Q: Which surface of the target, a nucleotidyltransferase domain-containing protein from Paenibacillus, does this antibody Fv cover?

The target sequence: MRSSEISNLNFLVEKEKLALAEVLHRIEGPFKVREAILFGSKARGDFEQESDIDLLVLTELEDHPENRHYLSDMLFDVNPCYEPPISVTYFNKDDWDSGKVLPTFKSNVLKDGVQVVF

The starting design: VH: QITLKESGPTLVKPTQTLTLTCTFSGFSMSTSKVEVSWIRQPPGKALEWLALIFWNGVTGNNPSLKSRLTVTKDTSKNQVVLTMTNMDPVDTATYYCARSKSMTSFAYWGQGTLVTVSS VL: DIQMTQSPSSLSTSVGDRVTITCRASQGISIYVAWYQQKPGKAPKLLIYEAKTLQSGVASRFSGSGSGTDFTFTISSLQPEDVATYFCQQRKDGSATFGQGTKLEIK

Predicted structure:
Amino acid sequence: MRSSEISNLNFLVEKEKLALAEVLHRIEGPFKVREAILFGSKARGDFEQESDIDLLVLTELEDHPENRHYLSDMLFDVNPCYEPPISVTYFNKDDWDSGKVLPTFKSNVLKDGVQVVF
Amino acid sequence: QITLKESGPTLVKPTQTLTLTCTFSGFSMSTSKVEVSWIRQPPGKALEWLALIFWNGVTGNNPSLKSRLTVTKDTSKNQVVLTMTNMDPVDTATYYCARSKSMTSFAYWGQGTLVTVSS
Amino acid sequence: DIQMTQSPSSLSTSVGDRVTITCRASQGISIYVAWYQQKPGKAPKLLIYEAKTLQSGVASRFSGSGSGTDFTFTISSLQPEDVATYFCQQRKDGSATFGQGTKLEIK
């Protein structure tokens, strides 16, 4: 899986890069983000212009409704300024490493994903 | 109108534990999804960030002090509490609580409280 | 830990002069810099956040620029009420770090 700084993500336009940076900056602290990975069609290079930006974050947190509500509200604030929208999925890093995630999803992310340096 | 105010002892002896309370109004951490930080300033010296607590209870501590610091919150009282163990004369400073404007900056500060550590 | 090296440490200049203060981060912090004014016995006042964005209610003579590691704070025309200490601050990686400050005085 390759790694890239946000500024070097050539499959994103400048507005998308700014949105990605804002999202990661808002969640890094409260979610104790360990890793951020772009996946899906944009990361594979088989995207259409309107394809979603799919972001996976691996965190030190357990899943909790308050954190999911925050993500929803934060993305509501960020996404109206951008097309296409950013979609965020988060998992606990230990759950991800230990295989408590669907094997097919994890395999596809590892194959096609781009790790974001932010 | 957003306000924050620090309260607690102004004089502490070496080795004692300091407990400071930040009482705030004009916002709720859970509704606004913001954090509250503790920041100190020794007389004539730079500001030093100590610790924070986010709305979801996640905390962060300055690595050089992390074993000495505990931050808790009471959302129903609009309070955040700093506990700092094993106080030393070098810890003499004005202690502030602050709320972020964005995740990067502190737009709202308390007036500060001077804590003197001496025998 | 990201260190902020601020210069100069002190500056004495005249009313009406242009004032420039710089901060250098020990590693890249994108635009995540704030600038504060602090007068004796008072809490810091936020002037600039995200490198160049003016805080509401702050006079337009204050400005900021830069990204990455090198940041600049400017007062276009110094006023008597601007006598204070100025600090930069970063917060990219969770914890905040402040510059050592620049004491600004009028000759």
């Amino acid at each position: 899986m390759r790694s890239s700084e946000i500024s070097n993500l050539n499959f994103l336009v400048e507005k998308e890069k700014l949105a990605l940076a804002e999202v990661l900056h808002r969640i890094e602290g409260p979610f104790k983000v360990r890793e951020a990975i772009l996946f899906g069609s944009k990361a594979r290079g088989d995207f259409e212009q309107e394809s979603d930006i799919d972001l996976l974050v691996l965190t030190e947190l357990e899943d909790h409704p308050e954190n999911r509500h925050y993500l929803s509200d934060m993305l509501f604030d960020v996404n109206p300024c951008y097309e296409p929208p950013i979609s965020v999925t988060y998992f606990n890093k230990d759950d991800w490493d230990s295989g408590k995630v669907l094997p097919t999803f994890k395999s596809n992310v590892l194959k096609d994903g781009v790790q974001v340096v932010f | 109108q957003i306000t924050l105010k620090e309260s607690g002892p102004t004089l502490v002896k070496p080795t004692q534990t300091l407990t400071l309370t930040c009482t705030f109004s004009g916002f709720s951490m859970s509704t606004s999804k913001v954090e509250v930080s503790w920041i100190r300033q020794p007389p004539g010296k730079a500001l030093e960030w100590l610790a924070l607590i986010f709305w979801n209870g996640v905390t962060g501590n300055n690595p050089s002090l992390k074993s000495r610091l505990t931050v808790t919150k009471d959302t129903s009282k609009n309070q955040v509490v700093l506990t700092m163990t094993n106080m030393d004369p070098v810890d003499t400073a004005t202690y502030y609580c602050a709320r972020s404007k964005s995740m990067t900056s502190f737009a709202y500060w308390g007036q500060g409280t001077l804590v003197t550590v001496s025998s | 830990d990201i260190q902020m090296t601020q210069s100069p440490s002190s500056l004495s200049t005249s009313v009406g002069d242009r004032v420039t203060i710089t901060c250098r981060a020990s590693q890249g912090i994108s635009i995540y810099v704030a600038w504060y004014q602090q007068k004796p016995g008072k809490a810091p006042k936020l002037l600039i956040y995200e490198a160049k964005t003016l805080q509401s209610g702050v006079a337009s003579r204050f400005s900021g620029s830069g990204s990455g590691t090198d940041f600049t704070f400017t007062i276009s025309s110094l006023q008597p009420e601007d006598v204070a200490t100025y600090f930069c601050q970063q917060r990219k990686d969770g914890s905040a770090t402040f510059g050592q400050g620049t004491k600004l005085e009028i000759k």

A: It covers a largely helical patch, with VH over target P30, E66 and Y70, and VL beside target E22, H25 and E28. All structures and binding effects here come from computation, not measurement. Binder residues carry VH or VL, and numbering is sequential along each chain.

Q: How would you characterise the outcome of VL D93->R?

A: Predicted binding is about unchanged. In CDR-L3, the aspartate sits near the like charge of target E28. Arginine forms a salt bridge there and hydrogen-bonds to the backbone of target F118. These attractive contacts don't explain the flat result, and the start remains the working design.

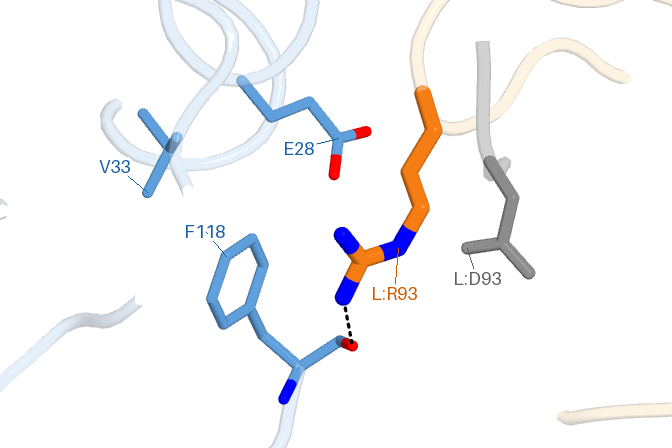
VL D93->R is shown with the old side chain gray, the new one orange and target E28, V33 and F118 blue. Each close-up shows one of several predicted models, with close polar atoms joined by dashes; some don't hold up in repeat predictions, and the text doesn't count them.

Q: Is the VH N56->L + VL K92->H variant a stronger binder?

A: No, it is predicted to be far weaker, and it cannot be placed reliably on the target. VH N56 in CDR-H2 hydrogen-bonds to target N67 and the backbone of target P30, which a leucine side chain cannot do. That seems the likelier cause, since VL K92 only grazes target H25 and F118, but neither replacement is isolated.

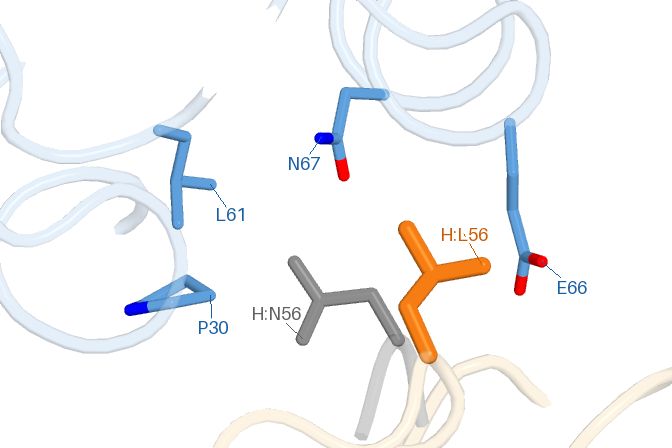
VH N56->L is laid onto the earlier design's pose beside target P30, L61, E66 and N67.

Q: What would you anticipate from VH T104->S + VL E50->R?

A: A large predicted improvement, making this the working design. In CDR-L2, a glutamate close to the equally negative target E22 gives way to an arginine that forms a salt bridge with it. In CDR-H3, threonine rests against target H25, while serine makes no lasting contact. Charge pairing is a plausible reason, though the serine may contribute.

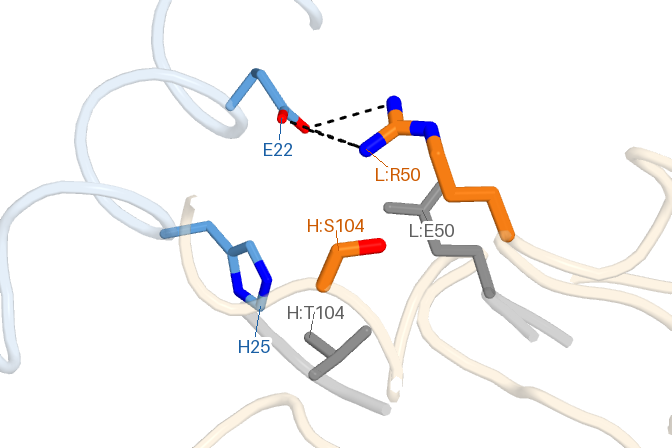
VH T104->S + VL E50->R is shown with target E22 and H25.

Q: Does VH K33->W compromise binding relative to the working design?

A: No, it is a predicted improvement and is carried forward. The CDR-H1 lysine lies against target Y70 alone. Tryptophan spreads across target E66, H69, Y70 and D73 and hydrogen-bonds to that aspartate, so its broad ring and polar NH probably both suit this helix. Elsewhere, VL K92 gains a backbone hydrogen bond with target H25, while VL D93 comes near target E28.

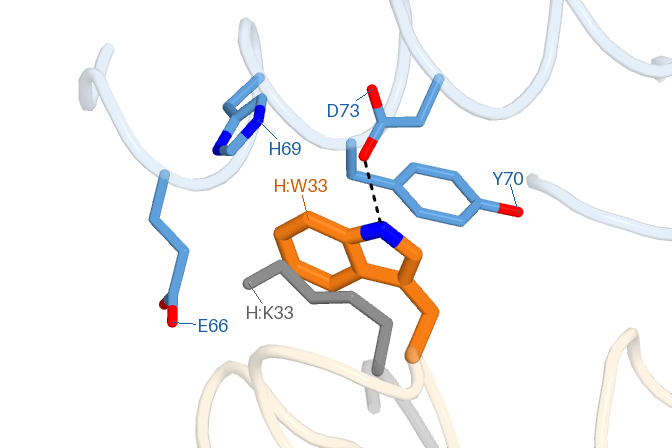
VH K33->W is shown with target E66, H69, Y70 and D73.

Q: Is VH W55->Y + VL D93->N bad news for binding?

A: Yes, modelled binding is weaker, so the pair is dropped. The CDR-H2 tyrosine keeps tryptophan's contacts with target E66 and Y70 and hydrogen-bonds to target N67, but leaves target P30. VH V58 also loses that proline, and VH W33 loses its bond to target D73. These losses may outweigh removing a like charge near target E28, which the asparagine only brushes.

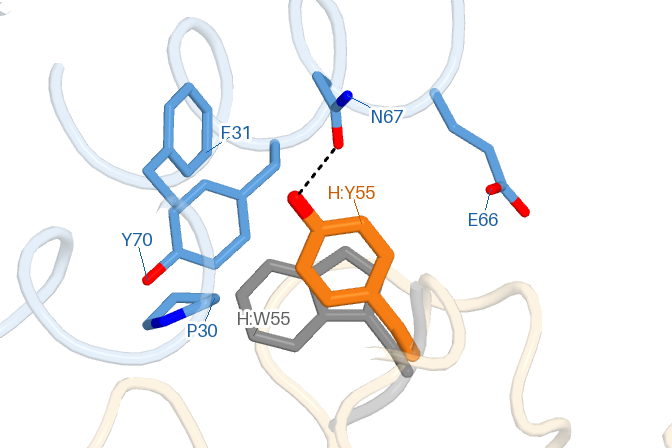
VH W55->Y is shown with target P30, F31, E66, N67 and Y70.

Q: Does VH W33->G + VL D93->R weaken or strengthen the association?

A: Neither, in the prediction, so the working design stands. Glycine gives up tryptophan's broad contact and scarcely reaches target Y70, and VH W55 loses target E66. Meanwhile, the arginine lies against target E28 and bonds to the backbone of target F118, VH V58 reaches target L61, and VH S102 hydrogen-bonds to target Y70. Gains and losses may cancel.

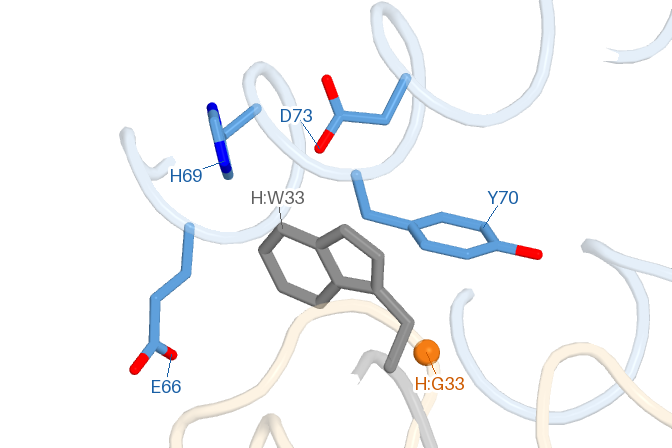
VH W33->G is shown with target E66, H69, Y70 and D73.

Q: What is the binding outcome of VH W33->G + VH S105->G?

A: Predicted binding is impaired. Glycine again retains only a faint touch on target Y70, and VH W55 loses target E66, although VH S32 now meets that tyrosine. Neither residue at VH 105 in CDR-H3 holds a steady contact. Losing the tryptophan probably matters, but a more flexible CDR-H3 could too.

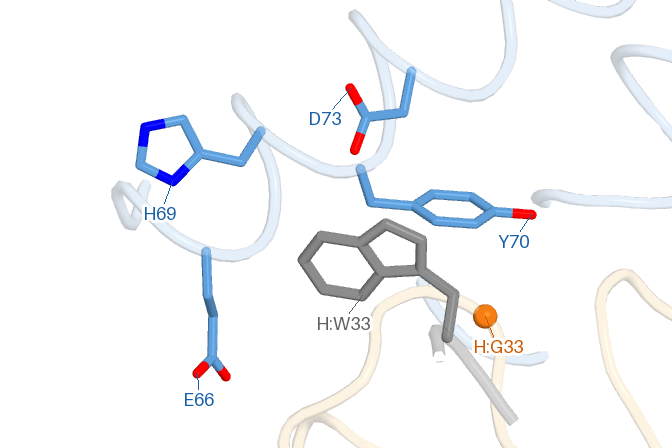
VH W33->G appears beside target E66, H69, Y70 and D73.

Q: Does VH W55->P + VL Y32->R make a stronger binder?

A: No, a far weaker one is predicted, with no trustworthy pose. VH W55 normally lies across target P30, E66 and Y70, while VL Y32 in CDR-L1 hydrogen-bonds to target E22 and rests on target H25. Both aromatic side chains go at once, and proline may also distort CDR-H2.

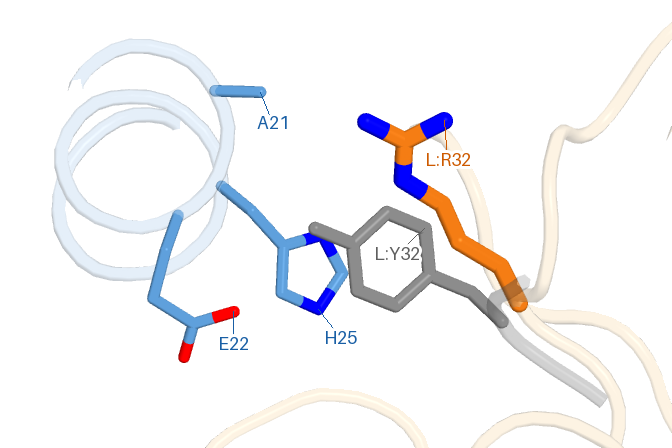
VL Y32->R is laid onto the earlier design's pose beside target A21, E22 and H25.

Q: What would you expect from VL R50->E + VL R91->M + VL D93->R?

A: A computed improvement, and all three enter the working design. VL R93 turns a like-charge pairing with target E28 into a salt bridge and bonds to the backbone of target F118. VL M91, like the arginine before it, only skims target H25. VL E50 gives up the salt bridge to target E22, but also removes a positive charge near target R26. Elsewhere, VH S30 gains a hydrogen bond to target E66, VH M103 leaves target R26, and VL K92 loses its bond with target H25. No single replacement can take the credit, but the VL 50 salt bridge appears dispensable in this combination.

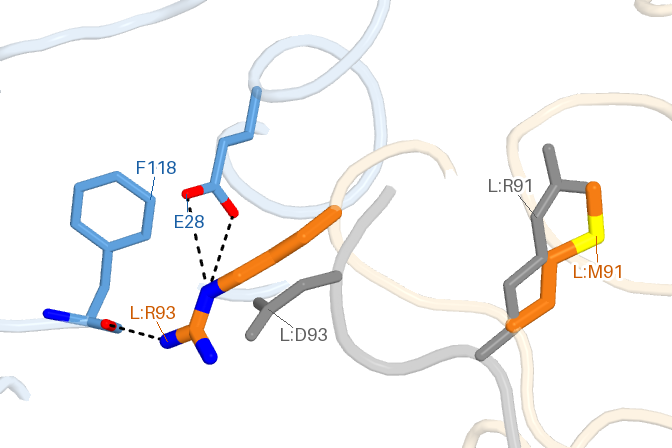
VL D93->R + VL R91->M is shown with target E28 and F118.

Q: Does VH W33->G + VH F54->Y + VH M103->T compromise binding?

A: Yes, predicted binding declines. Glycine sheds most of tryptophan's contacts, and VH S30 loses its bond to target E66. Tyrosine keeps phenylalanine's place on target G29 and P30. Threonine trades methionine's packing on target H25 for target R26, while still hydrogen-bonding to the histidine. The missing tryptophan is the likeliest cause, though it is not isolated.

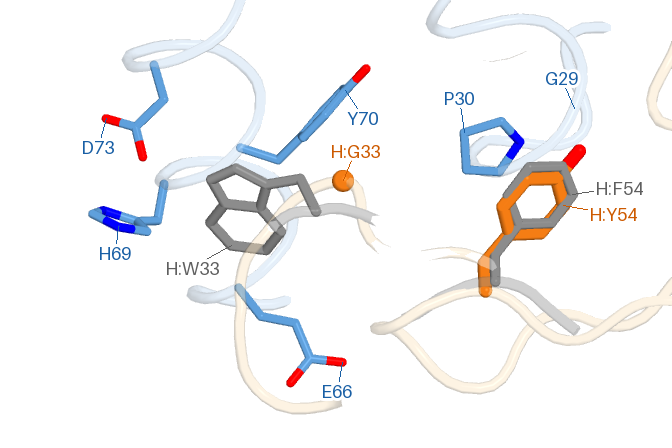
VH W33->G + VH F54->Y is shown with target G29, P30, E66, H69, Y70 and D73.

Q: Is VL K92->H bad news?

A: It is neither good nor bad for predicted binding, and lysine stays. Lysine leans against target H25, whereas histidine hydrogen-bonds to it, apparently an even exchange.

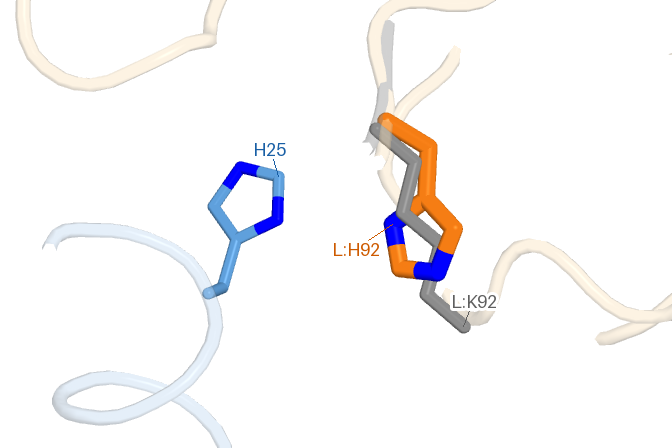
VL K92->H is shown with target H25.

Q: Does VH W33->R + VH W55->A + VH N56->Y weaken or strengthen the association?

A: It is expected to weaken it greatly, and no dependable pose emerges. The variant removes both tryptophans covering target E66 and Y70, plus the asparagine bonded to target P30 and N67. This probably dismantles the core of the VH contact, though the individual costs cannot be separated.

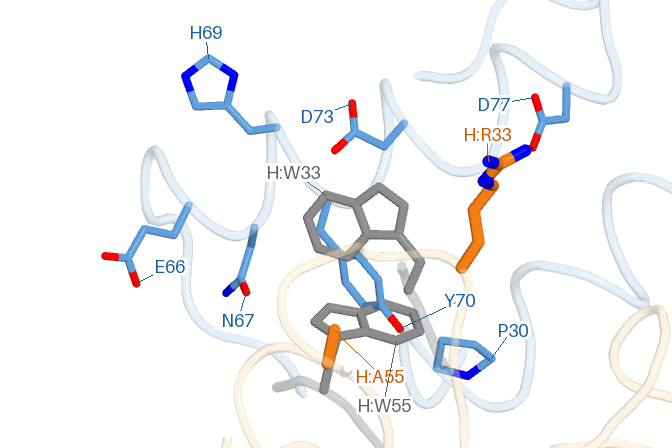
VH W33->R + VH W55->A is shown with target P30, E66, N67, H69, Y70, D73 and D77.

Q: How would you characterise VH S30->T + VL Y32->W + VL K92->V?

A: Computed binding is about the same, so none is kept. Threonine loses serine's hydrogen bond to target E66. Tryptophan packs against target E22 where tyrosine hydrogen-bonds, and both VL replacements maintain contact with target H25. Those hydrogen bonds may matter little, or the new packing may compensate.

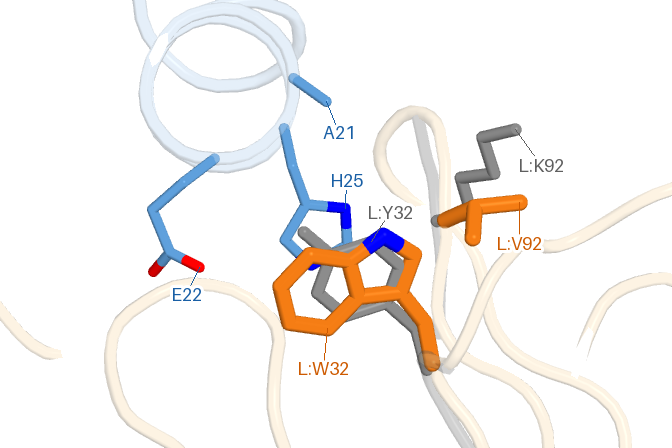
VL Y32->W + VL K92->V is shown with target A21, E22 and H25.

Q: Is VH F54->L + VL R93->N a stronger binder?

A: No, it is modelled as far weaker, and its placement is uncertain. Leucine removes the flat CDR-H2 ring over target G29 and P30, while asparagine cannot make arginine's salt bridge to target E28. Either loss could contribute.

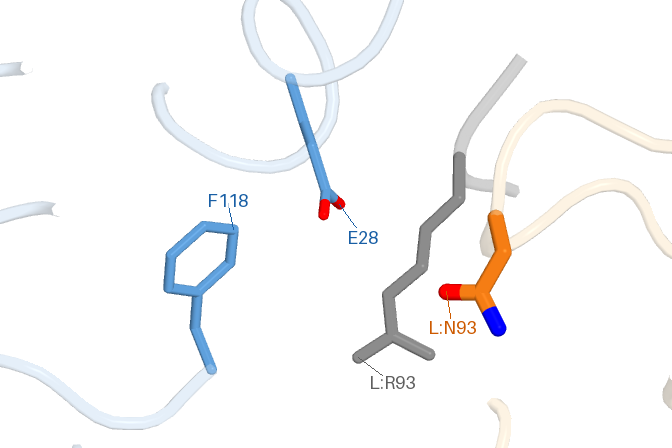
VL R93->N is laid onto the earlier design's pose beside target E28 and F118.

Q: What would you anticipate from VL Y32->K?

A: Essentially no predicted change, so tyrosine stays. Lysine swaps the hydrogen bond to target E22 for a salt bridge and still lies along target H25, while VH V58 picks up target L61. The two side chains seem to do equivalent jobs.

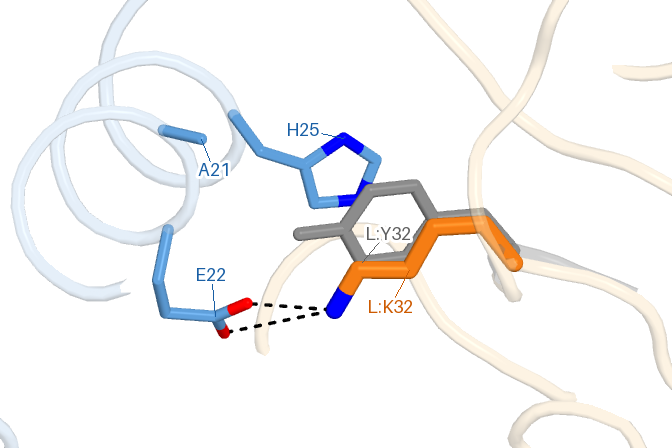
VL Y32->K is shown with target A21, E22 and H25.

Q: Does VL R93->W compromise binding?

A: No, it is predicted to roughly match the working design, which is retained. Tryptophan loses the salt bridge to target E28 and the bond to target F118, but packs against that glutamate and makes a backbone hydrogen bond with it. A positive charge therefore seems optional here.

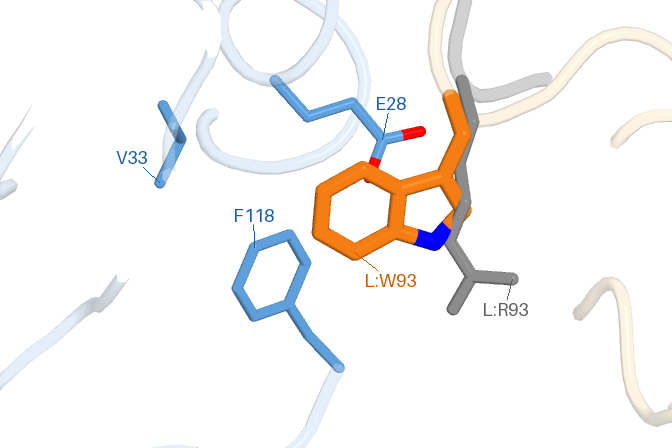
VL R93->W is shown with target E28, V33 and F118.

Q: Is VH F54->I bad news for binding?

A: Yes, predicted binding is far weaker. Isoleucine still touches target G29 and P30, while VH V58 loses that proline and VH M103 gains it. These shifts don't explain so large a drop. Possibly a flat ring fits the glycine and proline surface much better than a branched chain.

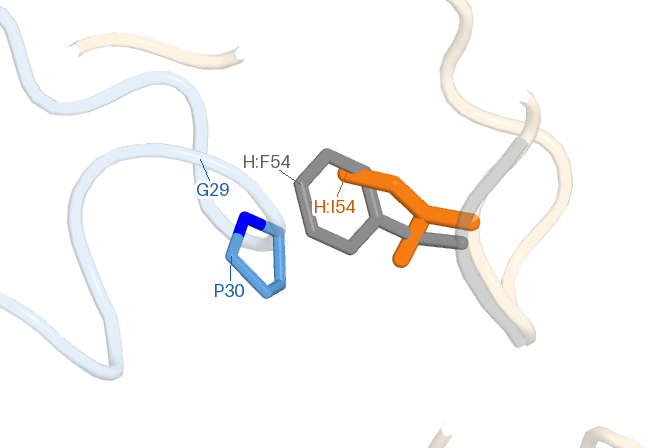
VH F54->I is shown with target G29 and P30.

Q: Which design is best overall?

A: The one carrying VH K33->W + VH T104->S + VL R91->M + VL D93->R, with VL 50 back at glutamate. It is predicted to bind far better than the start, with a confidently modelled interface.

Its sequence: VH: QITLKESGPTLVKPTQTLTLTCTFSGFSMSTSWVEVSWIRQPPGKALEWLALIFWNGVTGNNPSLKSRLTVTKDTSKNQVVLTMTNMDPVDTATYYCARSKSMSSFAYWGQGTLVTVSS VL: DIQMTQSPSSLSTSVGDRVTITCRASQGISIYVAWYQQKPGKAPKLLIYEAKTLQSGVASRFSGSGSGTDFTFTISSLQPEDVATYFCQQMKRGSATFGQGTKLEIK

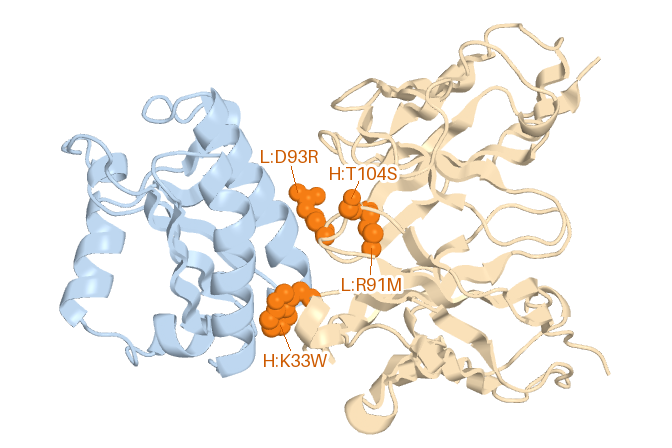
The whole final complex is shown with the target pale blue, the binder pale orange and side chains that differ from the start as orange spheres.

Q: What does this target want from a binder?

A: The predictions favor an aromatic VH core: VH W33 across target E66, H69, Y70 and D73, VH F54 over target G29 and P30, and VH W55 spanning both patches. Beside them, they favor the small, polar VH N56, hydrogen-bonded to target N67 and the backbone of target P30.

VL appears more tolerant. Tyrosine or lysine at VL 32 serves target E22 and H25, lysine or histidine suits VL 92, and arginine or tryptophan at VL 93 covers target E28. VH S104 and VL M91 belong to favored combinations, but their own contributions are unknown.

The predictions argue most directly against isoleucine at VH 54. Combined variants also caution against glycine at VH 33 and against replacing VH W55 or VH N56. An added salt bridge alone does not ensure better predicted binding.